# Nanobody design against a RelE/ParE family toxin

The target is a type II toxin-antitoxin system RelE/ParE family toxin from Betaproteobacteria.

Target sequence: MISTRLHPAARREIRRAFEWYLQEAGPRIAAGFLDDFEQTLALLKNHPEIGEPGGSNTRRLIFQRYPYTVVYRLKDEALEVVAIAHHSRQPEYWAGRL

Starting nanobody, numbered sequentially along the chain: EVQLLESGGGLVQPGGSLRLSCAASGFGQNGYWESWVRQAPGKGPEWVSGIANIFYEQYYAASVKGRFTISRDNSKNTLYLQMNSLRAEDTAVYYCARFNSVNPTQGQVPRGQGTLVTVSS

Structure prediction before any mutation:
């Protein structure tokens, strides 16, 4: 099983989104967000090349149910999550994390 | 196959304490969201507390914040709820719940039978 790492900023993005859903929509919707993230990550761990290629040697895969995208790269035989990007964010706002 | 077993409930006076446990049997999958939900007689389910394991963060409903503490023992694959300063309104059947499957058709493990907490003055 391929190992994964989350950039600290990406981990904070997941946490902030989850906490927002928990506060604004309740625990069922917030749990659904985490489920969508985990299922998206599981797909990438099995098929790392499935994401759409992008700039700076990154790839992206959209969530199934929530308006977020996993931005990741393959580095040192691992999958590194660079950002969990809400679709309203500026393109490549995460570039400084590389 | 993972099964959940809640325990630790009982009759306690207001102001007292109980610790609930939720043991998971079967090969351990770490849940990415693990929580306690309670259901009082004649009421719908109410979320109490949860752990998001990806962040190592604990979350609480406003009604229990400061009085309850959720924790997990990874070596025993067991979720705990330490309940302090109990009040009559905490009387309920308490259930644990987990999302710990990467199965595309399901993400939630079925709840156990629950454990009854009665707070009676």
């Amino acid at each position: 099983m391929i190992s994964t790492r989350l950039h600290p900023a990406a981990r904070r993005e997941i946490r902030r989104a989850f906490e927002w859903y928990l506060q604004e929509a309740g625990p069922r919707i917030a749990a659904g967000f985490l489920d969508d993230f985990e299922q998206t990550l599981a797909l990438l761990k099995n098929h790392p090349e499935i994401g759409e290629p992008g700039g700076s040697n990154t790839r992206r895969l959209i969530f199934q149910r929530y308006p977020y995208t996993v931005v990741y790269r393959l580095k040192d035989e691992a999958l590194e999550v660079v950002a969990i990007a809400h679709h309203s964010r500026q393109p490549e706002y995460w570039a400084g994390r590389l | 196959e993972v099964q959940l077993l809640e325990s630790g409930g009982g009759l306690v006076q207001p102001g007292g304490s109980l610790r609930l446990s939720c043991a998971a049997s079967g090969f351990g999958q770490n849940g990415y969201w693990e929580s306690w939900v309670r259901q009082a007689p004649g009421k719908g389910p109410e979320w109490v507390s949860g752990i998001a394991n990806i962040f190592y963060e604990q979350y609480y409903a406003a009604s229990v914040k400061g009085r309850f503490t959720i924790s997990r023992d990874n070596s025993k694959n067991t979720l705990y709820l330490q309940m302090n300063s109990l009040r009559a309104e905490d009387t309920a059947v308490y259930y644990c719940a987990r999302f710990n499957s990467v199965n595309p058709t399901q993400g939630q493990v079925p709840r156990g039978q629950g454990t009854l907490v009665t707070v009676s003055s």

All structures and binding effects described here are computed, and none is measured.

## The CDR loops along the target's helices

Round 1 makes I54F/S101Y in the starting binder, and the result is a large predicted loss. In CDR2, the original Ile54 rests against target Phe37 and forms a backbone hydrogen bond to target Arg11, while Ser101 in CDR3 has no stable partner. The variant cannot be placed reliably on the target, so contacts cannot show which bulky ring is responsible.

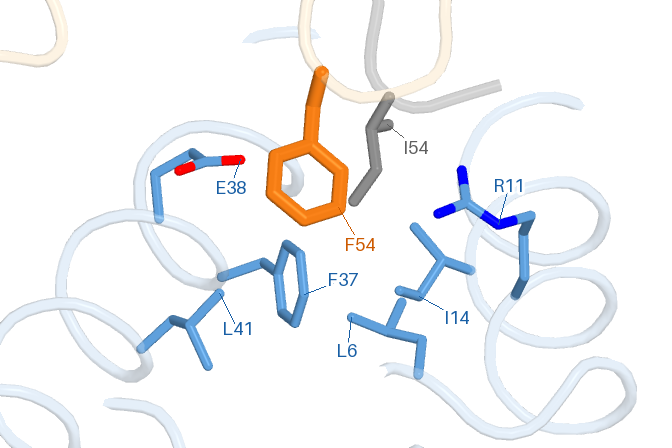
I54F near target Arg11, Phe37 and Glu38, with the old side chain in gray, the new one in orange and target residues in blue. Each close-up shows one of several predicted models, with close polar atoms joined by dashes; some don't hold up in repeat predictions, and the text doesn't count them.

Round 2 tries Y32A/V102Y, which is predicted to be neutral. Binder Tyr32 in CDR1 lies across target Leu34, Asp35 and Glu38, hydrogen bonding to Asp35, and alanine keeps only Leu34. In possible compensation, the new Tyr102 in CDR3 reaches target Asp35, Gln39 and Arg65, and binder Glu57 gains a salt bridge to target Arg15. The starting design is retained.

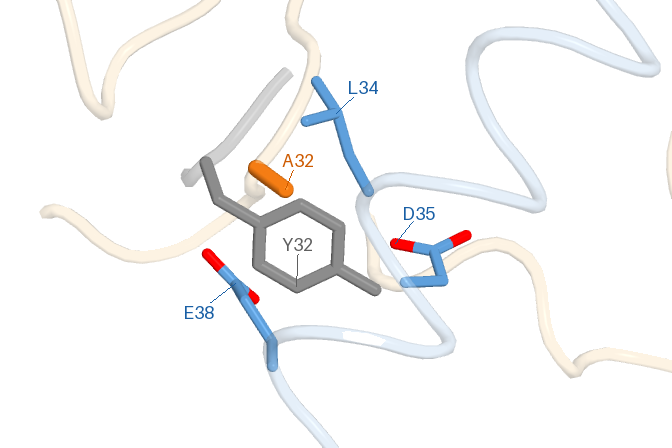
Y32A beside target Leu34, Asp35 and Glu38.

In round 3, W33F/A52M gives a much better predicted binder. Trp33 in CDR1 touches target Phe18 and Ala31, whereas the smaller Phe33 meets target Phe18, Leu22 and Pro27. In CDR2, Met52 keeps alanine's contact with target Phe18 and extends to Leu34.

Nearby, binder Ile54 gains target Leu34 and Glu38 but loses its backbone hydrogen bond, and binder Phe55 exchanges target Arg15 and Phe18 for Arg11. A smaller ring and a longer, flexible side chain may together fit this hydrophobic surface better, though neither is tested alone. Both are carried forward.

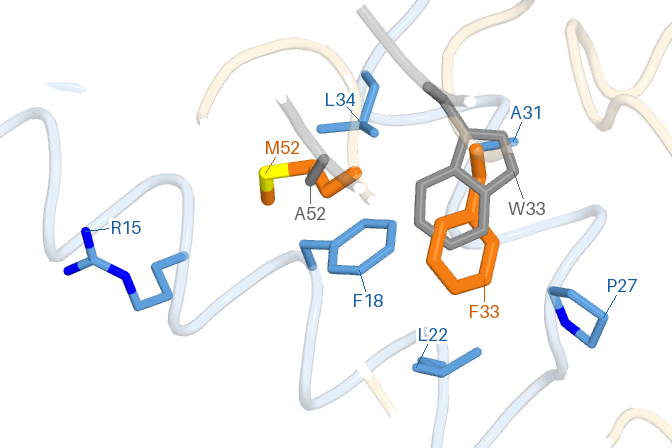
W33F/A52M among target Phe18, Leu22, Pro27 and Leu34.

Round 4 adds M52V/F99L, which is computed to be unfavorable. Binder Val52 still reaches target Phe18 and Leu34. In CDR3, however, Phe99 sits against target Pro27 and Arg28, while leucine only grazes Pro27 and Ala31. Binder Ile54 and Phe55 also return toward their starting contacts. The smaller side chains may fill the interface less well, and they are dropped.

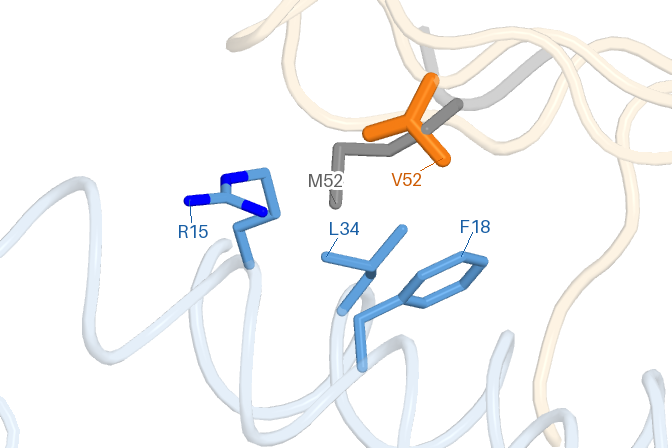
M52V next to target Arg15, Phe18 and Leu34.

The round 5 pair, I54L/N100T, is predicted to be beneficial. Binder Leu54 keeps target Phe37 but gives up Leu34 and Glu38. In CDR3, Asn100 brushes target Ala31 and Asp35, while Thr100 has no lasting contact. These changes do not explain the gain. Both substitutions join W33F/A52M in the best design so far.

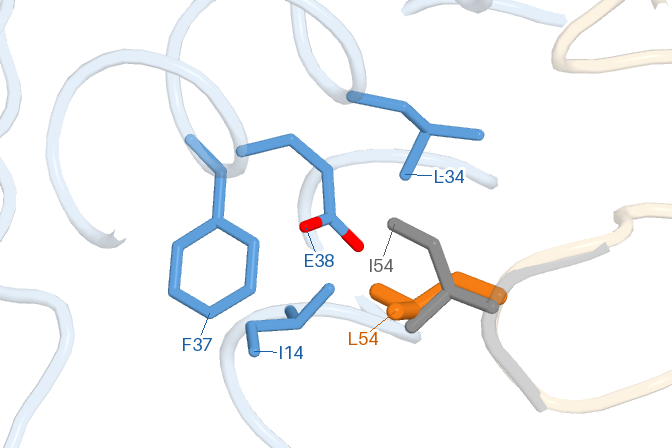
I54L with target Ile14, Leu34, Phe37 and Glu38.

## The charged rim and the Arg11 patch

Round 6, G31I/S101E, yields a poorer predicted binder and is set aside. Neither glycine nor isoleucine at CDR1 position 31 steadily touches the target. Binder Ser101 skims target Arg28, Gly32, Asp35 and Arg65, and glutamate puts a negative charge near Asp35. That proximity need not be the cause, since replacing glycine could also restrict the shape of CDR1.

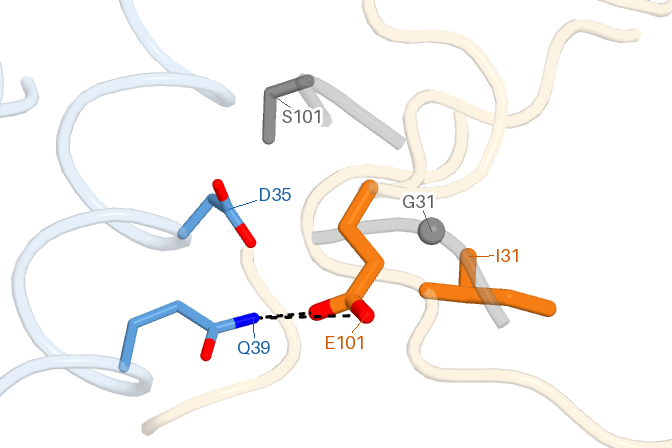
G31I/S101E near target Asp35 and Gln39, with the old binder laid onto the new pose.

F55L/S101E, in round 7, is predicted to be strongly deleterious. Binder Phe55 nestles against target Leu6, Arg11 and Ile14, whereas leucine touches Arg11 and Arg15, losing both hydrophobic partners. Binder Glu101 again lies by target Asp35, and binder Glu57 approaches the similarly charged target Glu19. Losing the ring is a plausible cause, although this round does not isolate it.

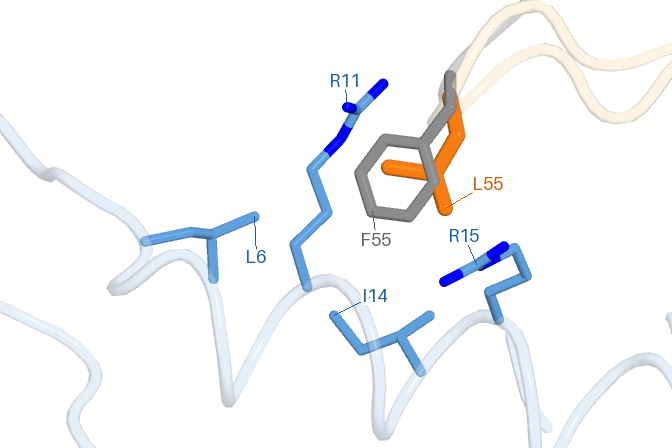
F55L beside target Leu6, Arg11, Ile14 and Arg15.

Round 8 makes Q29S/N103S, with little predicted change. Binder positions 29 in CDR1 and 103 in CDR3 lack stable target contacts before and after, which probably explains why they tolerate smaller polar residues. The pair is not adopted.

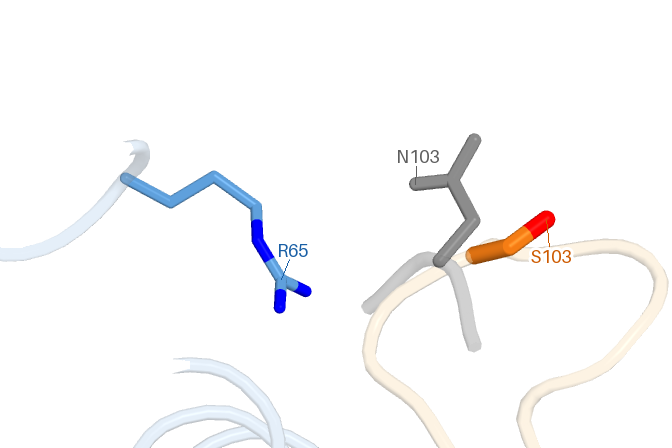
N103S near target Arg65.

In round 9, Y32R/Q106E is predicted to be harmless. Binder Arg32 covers the same target residues as tyrosine (Ala31, Leu34, Asp35 and Glu38) and replaces the hydrogen bond to Asp35 with a salt bridge. A long, positive side chain seems to suit this acidic patch. In CDR3, Glu106 loses the backbone hydrogen bond between Gln106 and target Arg28, suggesting that bond is dispensable. The best design so far stays the same.

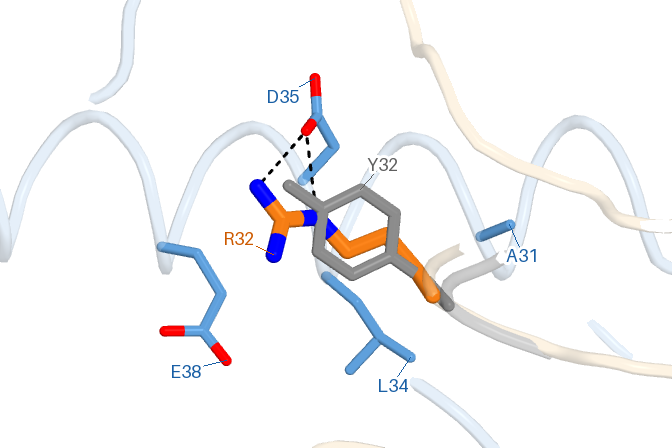
Y32R against target Ala31, Leu34, Asp35 and Glu38.

## CDR3 beside Pro27, Arg28 and Asp35

Round 10 introduces F99A/Q106D and brings a large predicted loss. Neither new residue holds a contact, so the binder loses both the ring against target Pro27 and Arg28 and the backbone bond to Arg28. The pose shifts, separating binder Tyr32 from target Asp35 and binder Phe33 from target Leu22. Because round 9 tolerates an acid at position 106, removing Phe99 is the likelier cause.

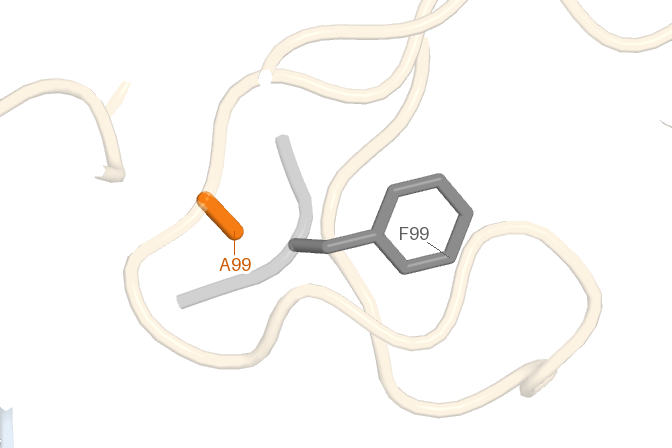
F99A with the old binder laid onto the new pose and no target residue close enough to draw.

Q29S/S101E is predicted to be neutral in round 11 and is not kept. Binder Ser29 makes no lasting contact, and binder Glu101 lies against target Asp35 despite their like charges. Since Q29S also appears in the neutral round 8, S101E seems to cost little. This points toward G31I in round 6 and F55L in round 7 as the main liabilities.

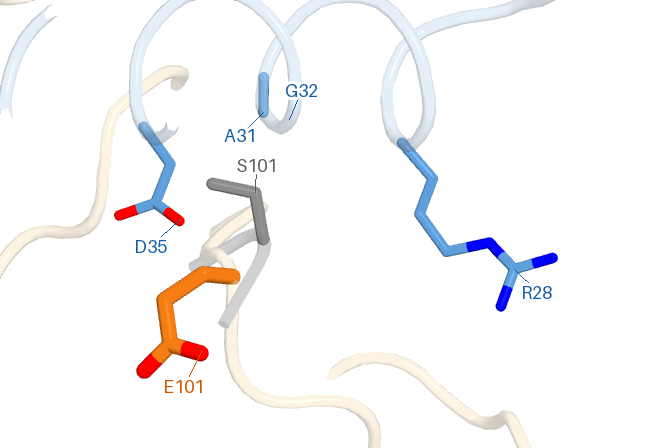
S101E near target Arg28, Ala31, Gly32 and Asp35.

Round 12 tests E34Q/Q106N, which is predicted to be harmful. Binder Asn106 lacks the backbone bond to target Arg28, but round 9 tolerates that loss. Binder position 34 in CDR1 has no steady target contact as either residue, yet nearby Tyr32 loses its hydrogen bond to target Asp35. Glu34 may support the loop indirectly, though the contacts do not settle this.

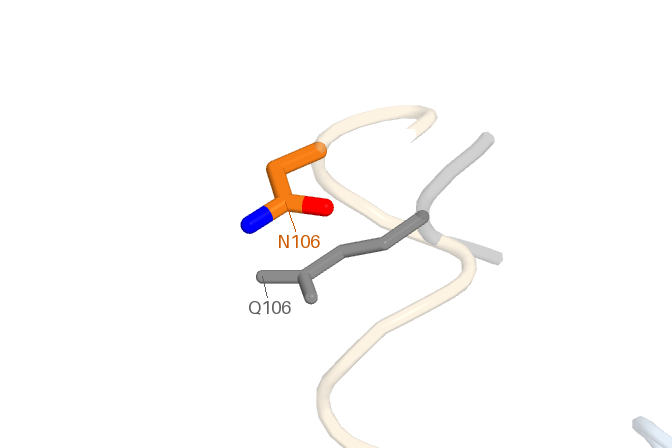
Q106N, with no target residue close enough to draw.

## The hydrophobic face and its edges

With Y32K/F55Q, round 13 produces a much poorer predicted binder. Binder Lys32 forms salt bridges to target Asp35 and Glu38 but gives up Ala31 and Leu34. Binder Gln55 hydrogen bonds to the backbone of target Arg11 and still touches Ile14, but loses Leu6. The new polar interactions apparently cannot replace the hydrophobic packing. Position 32 accepts alanine and arginine in other pairs, so F55Q is the stronger suspect.

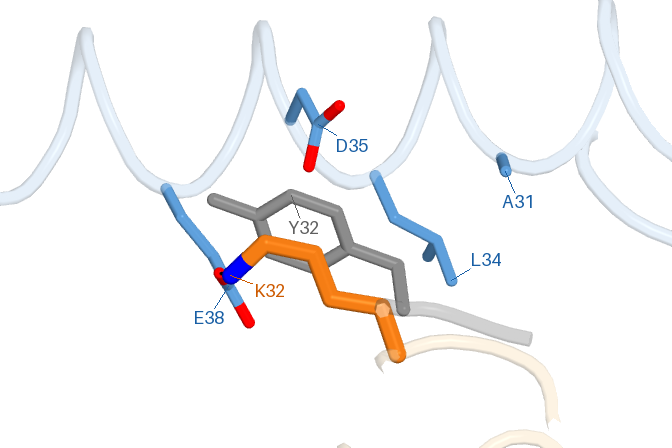
Y32K beside target Ala31, Leu34, Asp35 and Glu38.

Round 14 repeats M52V/F99L, now with I54L/N100T present, and it is again computed to be unfavorable. Binder Val52 retains target Phe18 and Leu34, while binder Leu99 reaches target Pro27 but misses Arg28. Binder Tyr32 also loses target Leu34 and Asp35. As in round 4, the smaller side chains appear to seat the loops less well, but their separate effects are unknown.

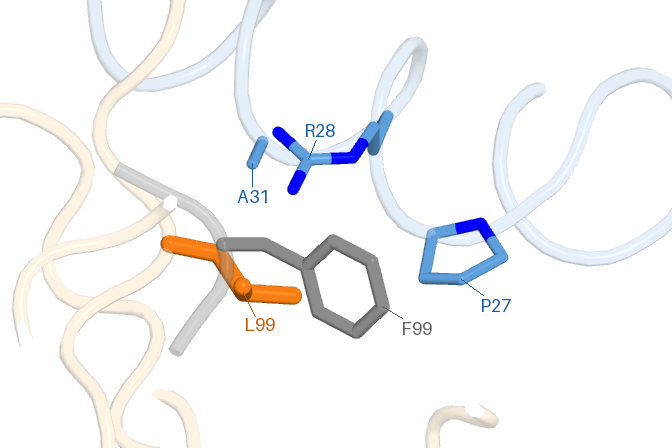
F99L near target Pro27, Arg28 and Ala31.

In round 15, F55Y/F99T is predicted to be very harmful. No reliable bound arrangement emerges, so the new contacts are unknown. Tyrosine adds a hydroxyl to the ring that meets target Leu6 and Ile14, and threonine removes the ring beside target Pro27 and Arg28. Either change could disrupt packing.

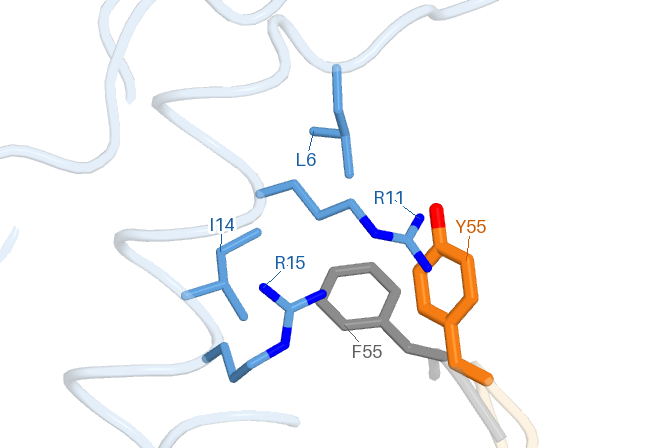
F55Y laid onto the earlier design's pose, with target Leu6, Arg11, Ile14 and Arg15.

Round 16 makes L54D/S101A, which is computed to be strongly unfavorable. This variant's placement is also uncertain. Aspartate brings a charge to the spot where binder Leu54 meets target Phe37. That seems more costly than removing the hydroxyl of the lightly engaged binder Ser101, although the two are not separated.

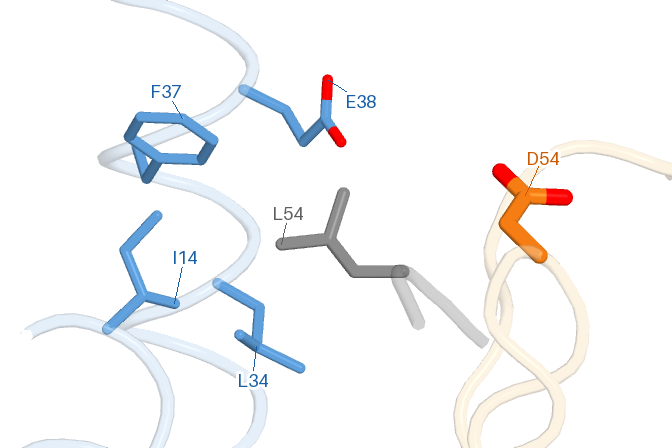
L54D laid onto the earlier design's pose, with target Ile14, Leu34, Phe37 and Glu38.

## The whole interface

The best design overall comes from round 5 and carries W33F/A52M/I54L/N100T. It is a much better predicted binder than the start, with a confidently modelled interface.

Final sequence: EVQLLESGGGLVQPGGSLRLSCAASGFGQNGYFESWVRQAPGKGPEWVSGIMNLFYEQYYAASVKGRFTISRDNSKNTLYLQMNSLRAEDTAVYYCARFTSVNPTQGQVPRGQGTLVTVSS

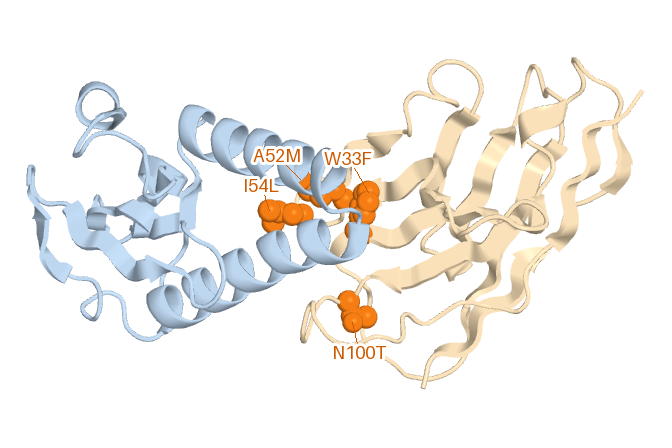
The final complex, with the target in pale blue, the binder in pale orange and the side chains that differ from the start as orange spheres.

The predictions favor closely fitted hydrophobic side chains across the target's helices. Binder Phe33 and Met52, favored as a pair, cover target Phe18, Leu22, Pro27 and Leu34, alongside framework Trp47 and CDR2 Tyr59, which are never varied. Phenylalanine appears preferred at binder position 55, against target Leu6, Arg11 and Ile14, and at position 99, against target Pro27 and Arg28. An aliphatic residue such as leucine suits binder position 54, beside target Phe37.

The polar rim looks more forgiving. Tyrosine or arginine at binder position 32 can engage target Asp35, and binder Glu57 pairs with target Arg15. Binder positions 29, 101, 103 and 106 accept some polar substitutions without predicted gain.

The predictions argue against shrinking binder Phe55 or Phe99 or making them polar, and against a charge or an aromatic ring at position 54. More tentatively, they favor keeping binder Gly31 and Glu34. Each of these cautions rests on paired substitutions, but together they favor preserving hydrophobic fit over adding salt bridges.